# A minibinder for an Actinomyces DUF4304 protein

The starting design is a helical minibinder of 90 residues that cannot be placed with any certainty on its target, a DUF4304 domain-containing protein from Actinomyces. All structures and binding effects described here are predicted, not measured.

Target sequence: MPMTQADVRDCIAPELKEFGMRRRGLRWFWSGPEVRWSLHLTKIPRREWVSFELSGGLAAEDPGTPSSPTGSGFQLHMYLADWDIDEDVTVRMVEDLGYTALPDNTRRALLKRMVAMVCRYVSEHSTVEQLVRAYAAGEYRSSIIFKDLRRTLEGYSGCV

Starting design: SEEEIKEEVEELFEKIPEEYEDKMSVRQLHLINFVFSVVTEILPKLLEPNSDIKEVLEKLIEIVKEKFKEKFDDEEVDFLTKVLKEVLKQ

This is the structural model for those sequences.
């Protein structure tokens, strides 16, 4: 019996909560000293898959309550599909709930591994300096970066 | 009819990555998925009792252009506009 979006939510929520993310529906929010992050679990309508989006933003630019991913609070958006969870296993394979070659217990273990990677990622990208290093290393070339954030990160790089 | 339009718009946006998968970069596919998330947020606000899908899609294109011209560079906006116009041809 394939997992549902609710099964995915229930699999990942305890570990995200233990890490310290605050949940609102299918979104989990985390605030570092200078950078805040949001993990969003969506279901693609009329498909048997889910999607994980990790969104980041500079806390100083919107110090109030985090807005939706399309709001002013988040200027960097990444889909996790291409992240490597294990040898020859990406998040995309876990997101496809109709992929029958992946047993339910294995998918649950991979989801928990993905969550650990997300939690590690946000903790390691919690300052402007860390974002600047990631940007300079090309980590966001396939990501959506709003041009105001892009200019800000490039400005820090050029002010050396 | 409103529900039918909503479903058809959502289906069209789900199909775009499949139709263009081997013609687009990973970044371009991510841009389309991001637009899809914005569309699902905006679409309920555009539905009116006698709307047809072409009228709804034209409104969506204008809103996406306006909402994103300040956030994306001209090449990204042009790409997104091209994709949305392709949806209109359906």
């Amino acid at each position: 019996m394939p997992m549902t979006q609710a099964d995915v939510r229930d699999c990942i929520a305890p570990e995200l909560k233990e890490f310290g993310m605050r949940r609102r529906g299918l979104r989990w929010f985390w605030s570092g000293p200078e950078v805040r992050w949001s993990l969003h679990l969506t279901k693609i309508p009329r498909r048997e898959w889910v999607s994980f989006e990790l969104s980041g933003g500079l806390a100083a630019e919107d110090p109030g309550t985090p807005s939706s991913p399309t709001g002013s609070g988040f200027q960097l958006h990444m889909y996790l599909a291409d992240w490597d969870i294990d040898e020859d296993v990406t998040v995309r394979m876990v997101e496809d709930l109709g992929y029958t070659a992946l047993p339910d217990n294995t998918r649950r273990a991979l989801l928990k591994r993905m969550v650990a990677m997300v939690c590690r990622y946000v903790s390691e990208h919690s300052t402007v300096e860390q974002l600047v290093r990631a940007y300079a290393a090309g980590e966001y070339r396939s990501s959506i970066i709003f041009k105001d954030l892009r200019r800000t990160l490039e400005g820090y790089s050029g002010c050396v | 009819s409103e529900e039918e339009i909503k479903e058809e718009v959502e289906e069209l946006f789900e199909k775009i990555p499949e139709e263009y998968e081997d013609k687009m970069s990973v970044r371009q596919l991510h841009l389309i998925n991001f637009v899809f998330s914005v569309v699902t947020e905006i679409l309920p606000k555009l539905l009116e009792p006698n709307s047809d899908i072409k009228e709804v899609l034209e409104k969506l294109i204008e809103i996406v252009k306006e909402k994103f011209k300040e956030k994306f560079d001209d090449e990204e906006v042009d790409f997104l506009t091209k994709v949305l116009k392709e949806v209109l041809k359906q």

Each candidate carries one or two binder mutations and is compared with the reference, the best design so far, from which it is made.

## The binder's helices 2 and 3

Problem: State how Lys67Phe alters the interaction between binder and target.

Solution: The predicted interaction is greatly enhanced, and this candidate becomes the reference. The binder now takes a definite pose, with Phe67 in helix 3 resting against target Pro69 and Phe146. An aromatic ring probably suits this nonpolar patch better than a charged lysine.

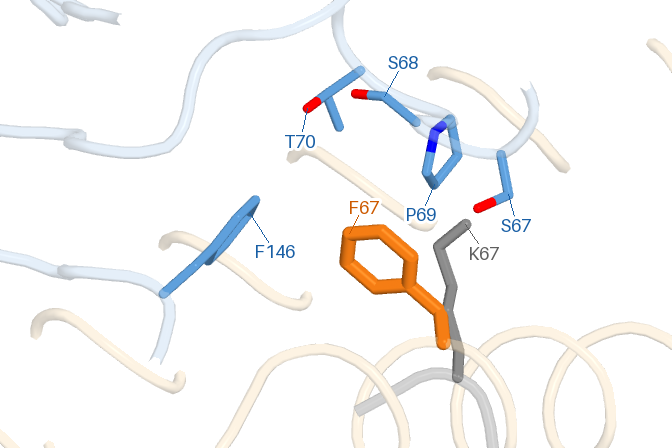
Lys67Phe near target Pro69 and Phe146, with the old side chain gray, the new one orange and target residues blue. Only one of the repeated predictions is pictured each time, with dashes for its possible hydrogen bonds; the text follows the consensus of the predictions, so the two can differ.

Problem: Does Phe34Trp leave the target bound more firmly than the reference does?

Solution: No, far less firmly, by prediction. Phe34 in helix 2 lies against target His77, Ile144 and Phe146, and its backbone hydrogen-bonds to target Tyr79. With tryptophan no reliable pose emerges, suggesting that the larger ring fits poorly.

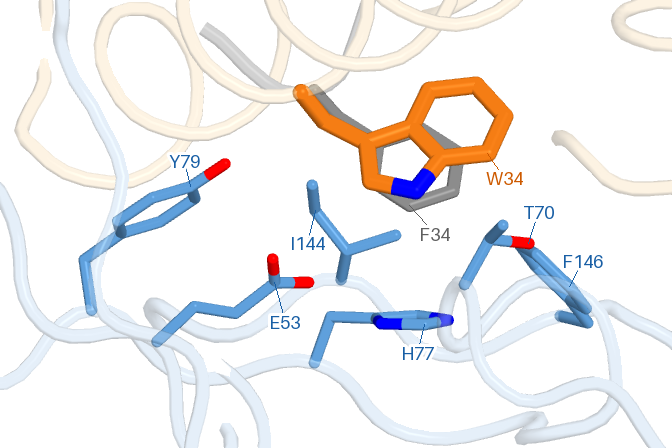
Phe34Trp with target His77, Tyr79, Ile144 and Phe146.

Problem: Rate Phe34Trp together with Phe72Leu as a modification to binding.

Solution: Harmful, as modelled. Trp34 keeps the old contacts and adds a hydrogen bond to target Glu53. Loop residue 72 trades its packing against target Ile144 and Phe146 for a backbone hydrogen bond to Lys147, and binder Glu76 loses its salt bridge to target Arg150. Why the pair costs less than Phe34Trp alone is unclear.

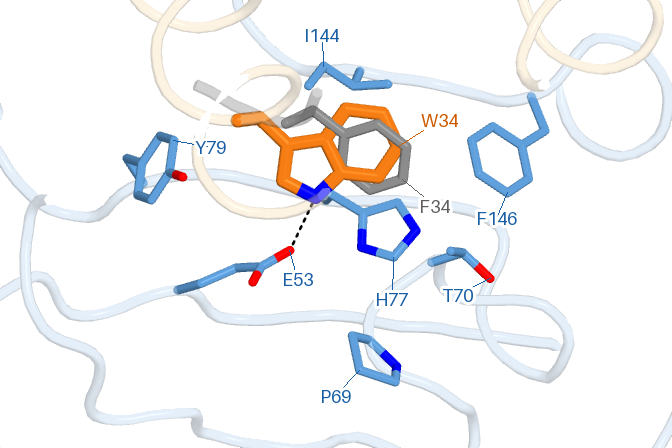
Phe34Trp with target Glu53, His77, Ile144 and Phe146.

Problem: Does Phe34Ser compromise binding relative to the reference?

Solution: Yes, predicted binding is severely compromised, and the pose becomes uncertain. Small, polar serine presumably cannot cover the surface that phenylalanine buries.

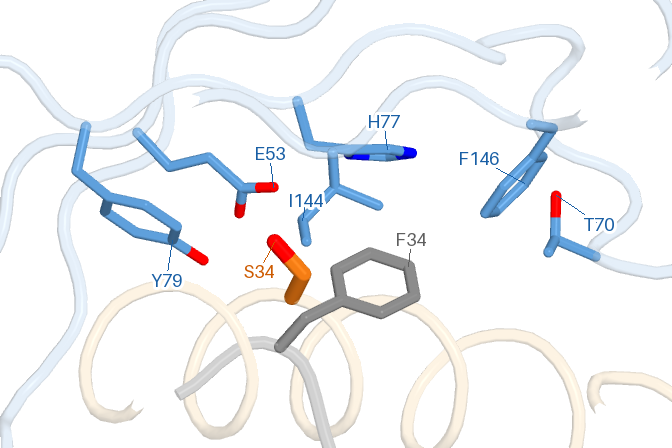
Phe34Ser with target His77, Ile144 and Phe146.

Problem: What effect does Lys71Asp have on how well the binder recognises the target?

Solution: Modelled recognition suffers badly. Lys71 in helix 3 leans on target Phe146 and shares a backbone-to-backbone hydrogen bond with target Lys147. Aspartate leaves no dependable pose, perhaps because it puts a negative charge where lysine offers a long nonpolar stem.

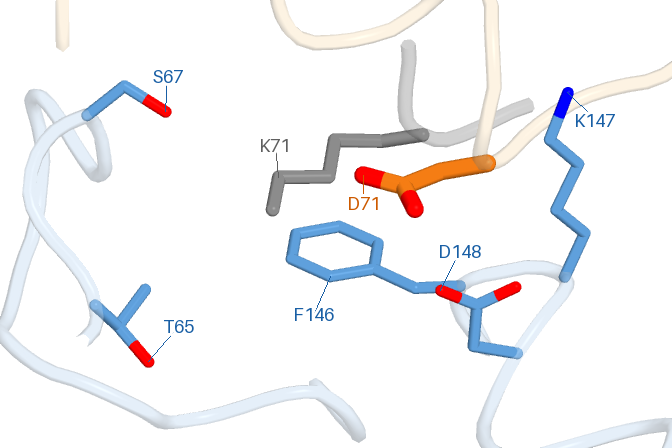
Lys71Asp laid onto the earlier design's pose, near target Phe146, Lys147 and Asp148.

## The binder's helices 1 and 2

Problem: Will Glu14Phe with Asn33Leu let the binder engage the target more strongly?

Solution: Yes, stronger engagement is predicted, and both mutations enter the reference. Position 14 in helix 1 shifts from target Pro45 and Arg46 to Ile44 and Pro45. Position 33 stays against target Tyr79, which binder Phe34 now packs against too. Burying more nonpolar surface may explain the gain, though neither mutation can be credited alone.

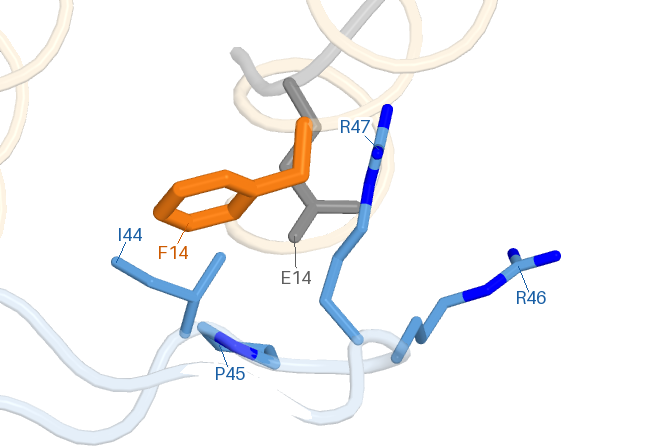
Glu14Phe with target Ile44, Pro45, Arg46 and Arg47.

Problem: State how Val38Ala alters the interaction.

Solution: The computed interaction is greatly diminished. Val38 in helix 2 sits against target Thr70, which alanine hardly reaches. Binder Glu11, Phe14 and Phe34 also lose some packing, so valine's bulk may help seat the wider interface.

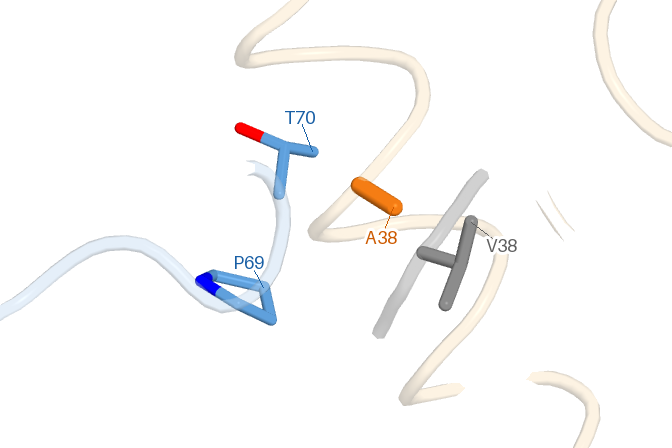
Val38Ala with target Pro69 and Thr70.

Problem: Is the target held more firmly with Glu41Arg?

Solution: No, it is predicted to be held less firmly. Glu41 in helix 2 hydrogen-bonds to target Ser68 and Thr70. Arginine still touches Thr70 but loses those bonds and brings its positive charge near target Arg27, which probably repels it.

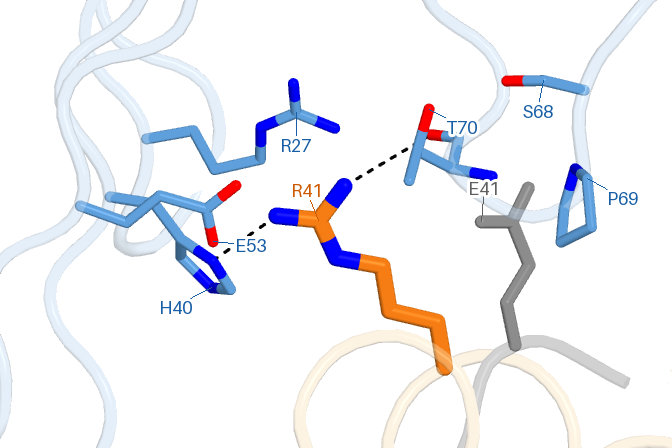
Glu41Arg with target Arg27, Ser68 and Thr70.

Problem: Rate the combination of Phe34Ile and Glu76Asp.

Solution: Very harmful, by prediction. Ile34 retains target His77 and Ile144 but loses Tyr79 and Phe146. In helix 4, the shorter Asp76 forfeits the salt bridge to target Arg150, and binder Asp73 loses its own to target Arg151. Either mutation could be responsible.

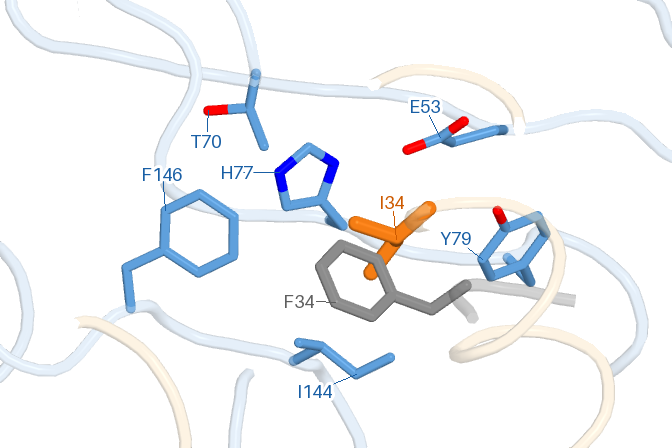
Phe34Ile with target His77, Tyr79, Ile144 and Phe146.

Problem: Does His30Asn compromise binding?

Solution: No, it is a predicted improvement and joins the reference. Like histidine, Asn30 in helix 2 lies against target Tyr79, but it also hydrogen-bonds to the backbone of target Ser142, a plausible source of the gain. Binder Phe14 meanwhile moves from target Pro45 to Arg47 and Trp49, while binder Phe34 and Val38 lose some packing.

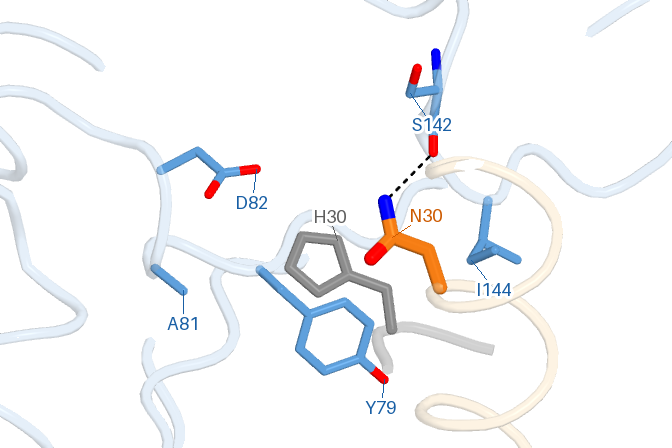
His30Asn with target Tyr79 and Ser142.

## Around target Ile144 and Phe146

Problem: How does Phe72Leu by itself affect recognition?

Solution: Predicted recognition suffers. Phe72 spans target Ile144 and Phe146, whereas leucine reaches only Phe146. The broad ring seems to cover this patch better.

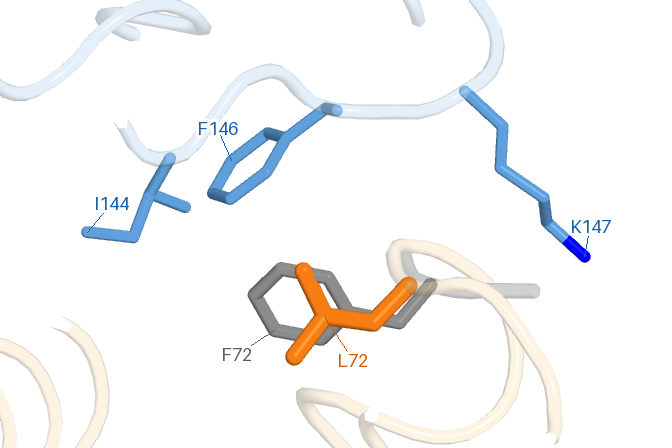
Phe72Leu with target Ile144, Phe146 and Lys147.

Problem: Will Glu11Leu with Phe72Leu make the binder engage more strongly?

Solution: No, much weaker engagement is expected. Leu72 again misses target Ile144. Position 11 in helix 1 exchanges a salt bridge with target Arg47 for packing against Pro45 and Arg46, and binder Ser37 and Phe67 also lose contacts. The drop exceeds that for Phe72Leu alone, suggesting that the salt bridge matters.

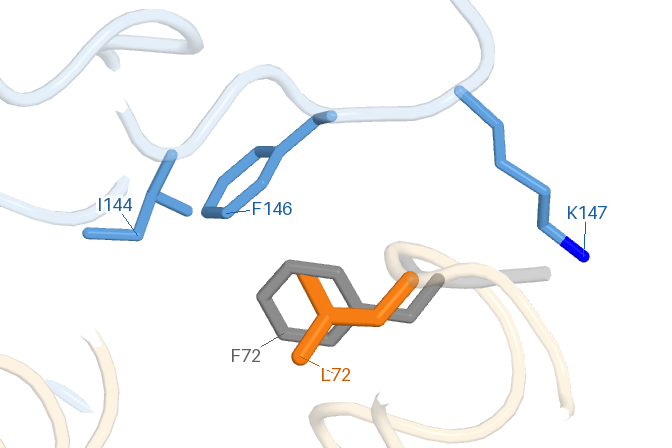
Phe72Leu beside target Ile144 and Phe146.

Problem: State how Phe34Trp with Phe36Tyr alters the interaction.

Solution: The modelled interaction is sharply diminished. Trp34 keeps the old contacts and adds packing against target Tyr79, while position 36 in helix 2 stays on target Pro45. These contacts do not explain the loss.

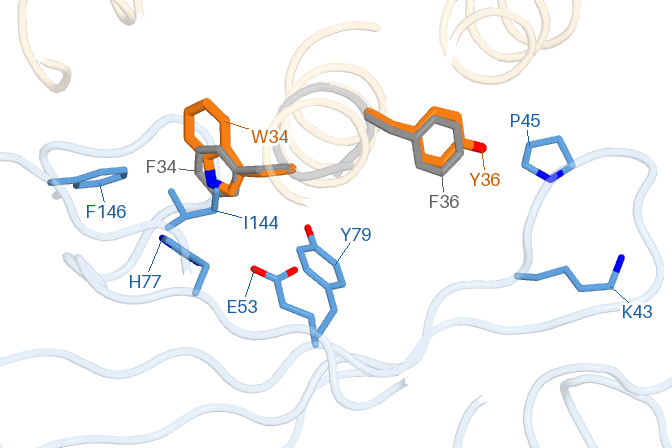
Phe34Trp and Phe36Tyr with target Pro45, His77, Tyr79 and Phe146.

Problem: Does Phe34Met leave the target bound more firmly?

Solution: No, far less firmly, as computed. Methionine still meets target His77, Ile144 and Phe146, but the backbone hydrogen bond to Tyr79 disappears, and binder Glu18 loses its salt bridge to target Arg47. A flexible chain may position the helix less well than a flat ring.

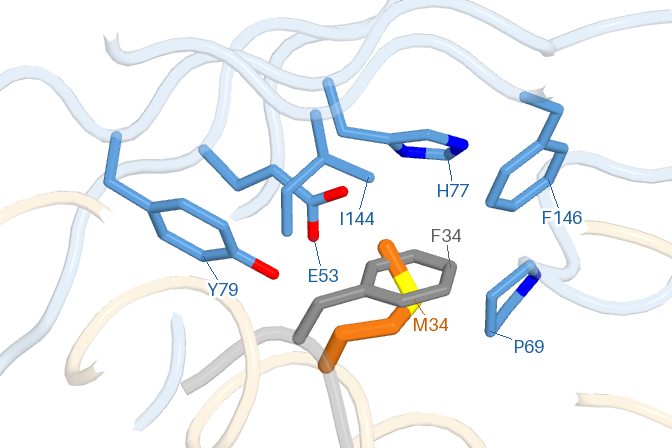
Phe34Met with target His77, Tyr79, Ile144 and Phe146.

Problem: Rate Phe34Trp alone in the present reference.

Solution: Very harmful to predicted binding. Tryptophan adds packing against target Tyr79 but loses the backbone hydrogen bond to it. Contacts along helix 1 rearrange, parting binder Glu11 from target Arg47 and binder Phe14 from target Trp49. The extra bulk may nudge the binder out of place.

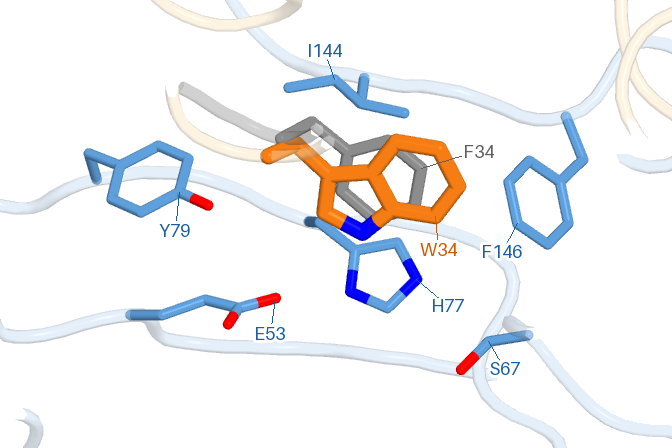
Phe34Trp with target His77, Tyr79 and Ile144.

Problem: Does Phe34Trp with Lys71Val compromise binding?

Solution: Yes, it is expected to. Trp34 and Val71 keep their predecessors' contacts and add target Tyr79 and Pro66 packing, respectively. However, binder Glu11 parts from target Arg47, and binder Ser37 from target Glu53. The loss is milder than with Phe34Trp alone, so nonpolar valine may partly compensate.

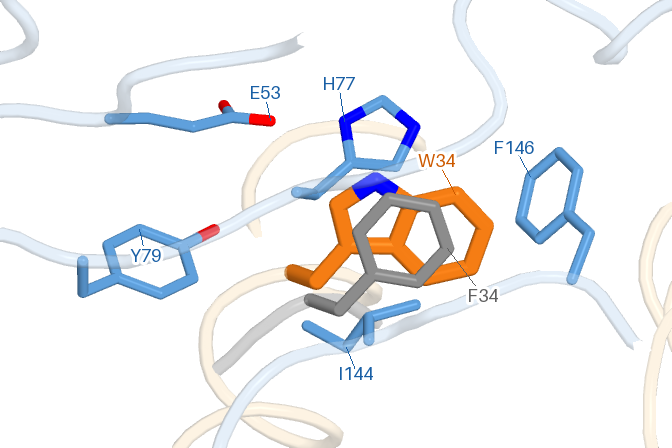
Phe34Trp with target Glu53, Tyr79 and Phe146.

## Around target Arg47 and Asp82

Problem: What does Glu11Asp do to recognition of the target?

Solution: Recognition is predicted to suffer. Glu11 pairs with target Arg47, whereas the shorter aspartate packs against and pairs with Arg46. The charge is unchanged, so reach and choice of partner appear to matter.

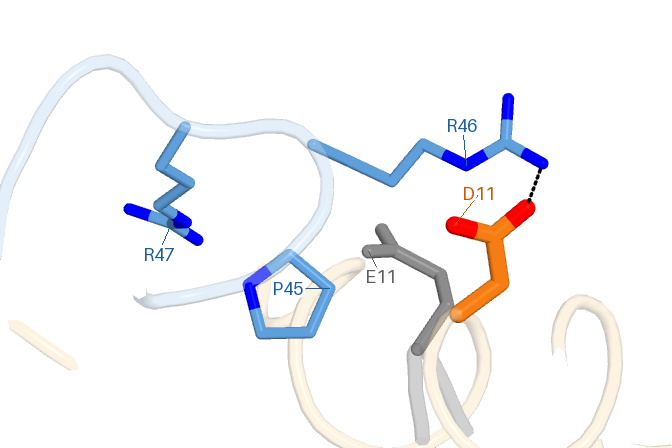
Glu11Asp with target Pro45, Arg46 and Arg47.

Problem: Will Val26Arg let the binder engage the target more strongly?

Solution: No, about as strongly by prediction, so the reference stands. Val26 in helix 2 only grazes target Asp82 and Ser142. Arginine forms a salt bridge with the first and rests on the second, but repulsion from nearby target Arg92 may cancel the benefit.

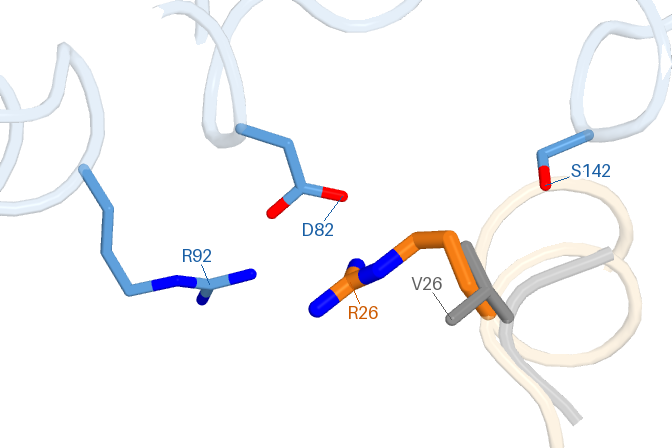
Val26Arg with target Asp82, Arg92 and Ser142.

## The whole interface

The best design carries Glu14Phe, His30Asn, Asn33Leu and Lys67Phe. It is predicted to bind far better than the start, through a confidently modelled interface.

Final design: SEEEIKEEVEELFFKIPEEYEDKMSVRQLNLILFVFSVVTEILPKLLEPNSDIKEVLEKLIEIVKEFFKEKFDDEEVDFLTKVLKEVLKQ

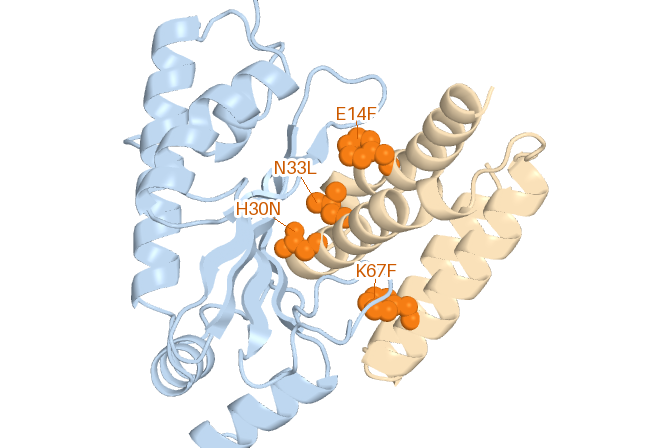
The final complex, with the target pale blue, the binder pale orange and side chains that differ from the start as orange spheres.

The predictions favor a nonpolar core, with binder Phe34, Phe67 and Phe72 gathered around target Phe146 and extending to Pro69, His77 and Ile144. Binder Lys71 adds packing and a backbone hydrogen bond. Beside target Tyr79, they favor a hydrogen-bonding asparagine at binder position 30. Binder Leu33 and Phe14 are favored as a pair, the latter facing target Ile44, Arg47 and Trp49.

Around this core, acidic binder residues meet the target's arginines: Glu8 pairs with Arg46, Glu11 and Glu18 with Arg47, Glu41 with Arg27, and Asp73 with Arg150 and Arg151.

Above all, the predictions argue against replacing binder Phe34, since every candidate that does so fares worse. They also disfavor shrinking Val38 or Phe72, shortening Glu11 or removing its charge, and placing aspartate at position 71 or arginine at position 41.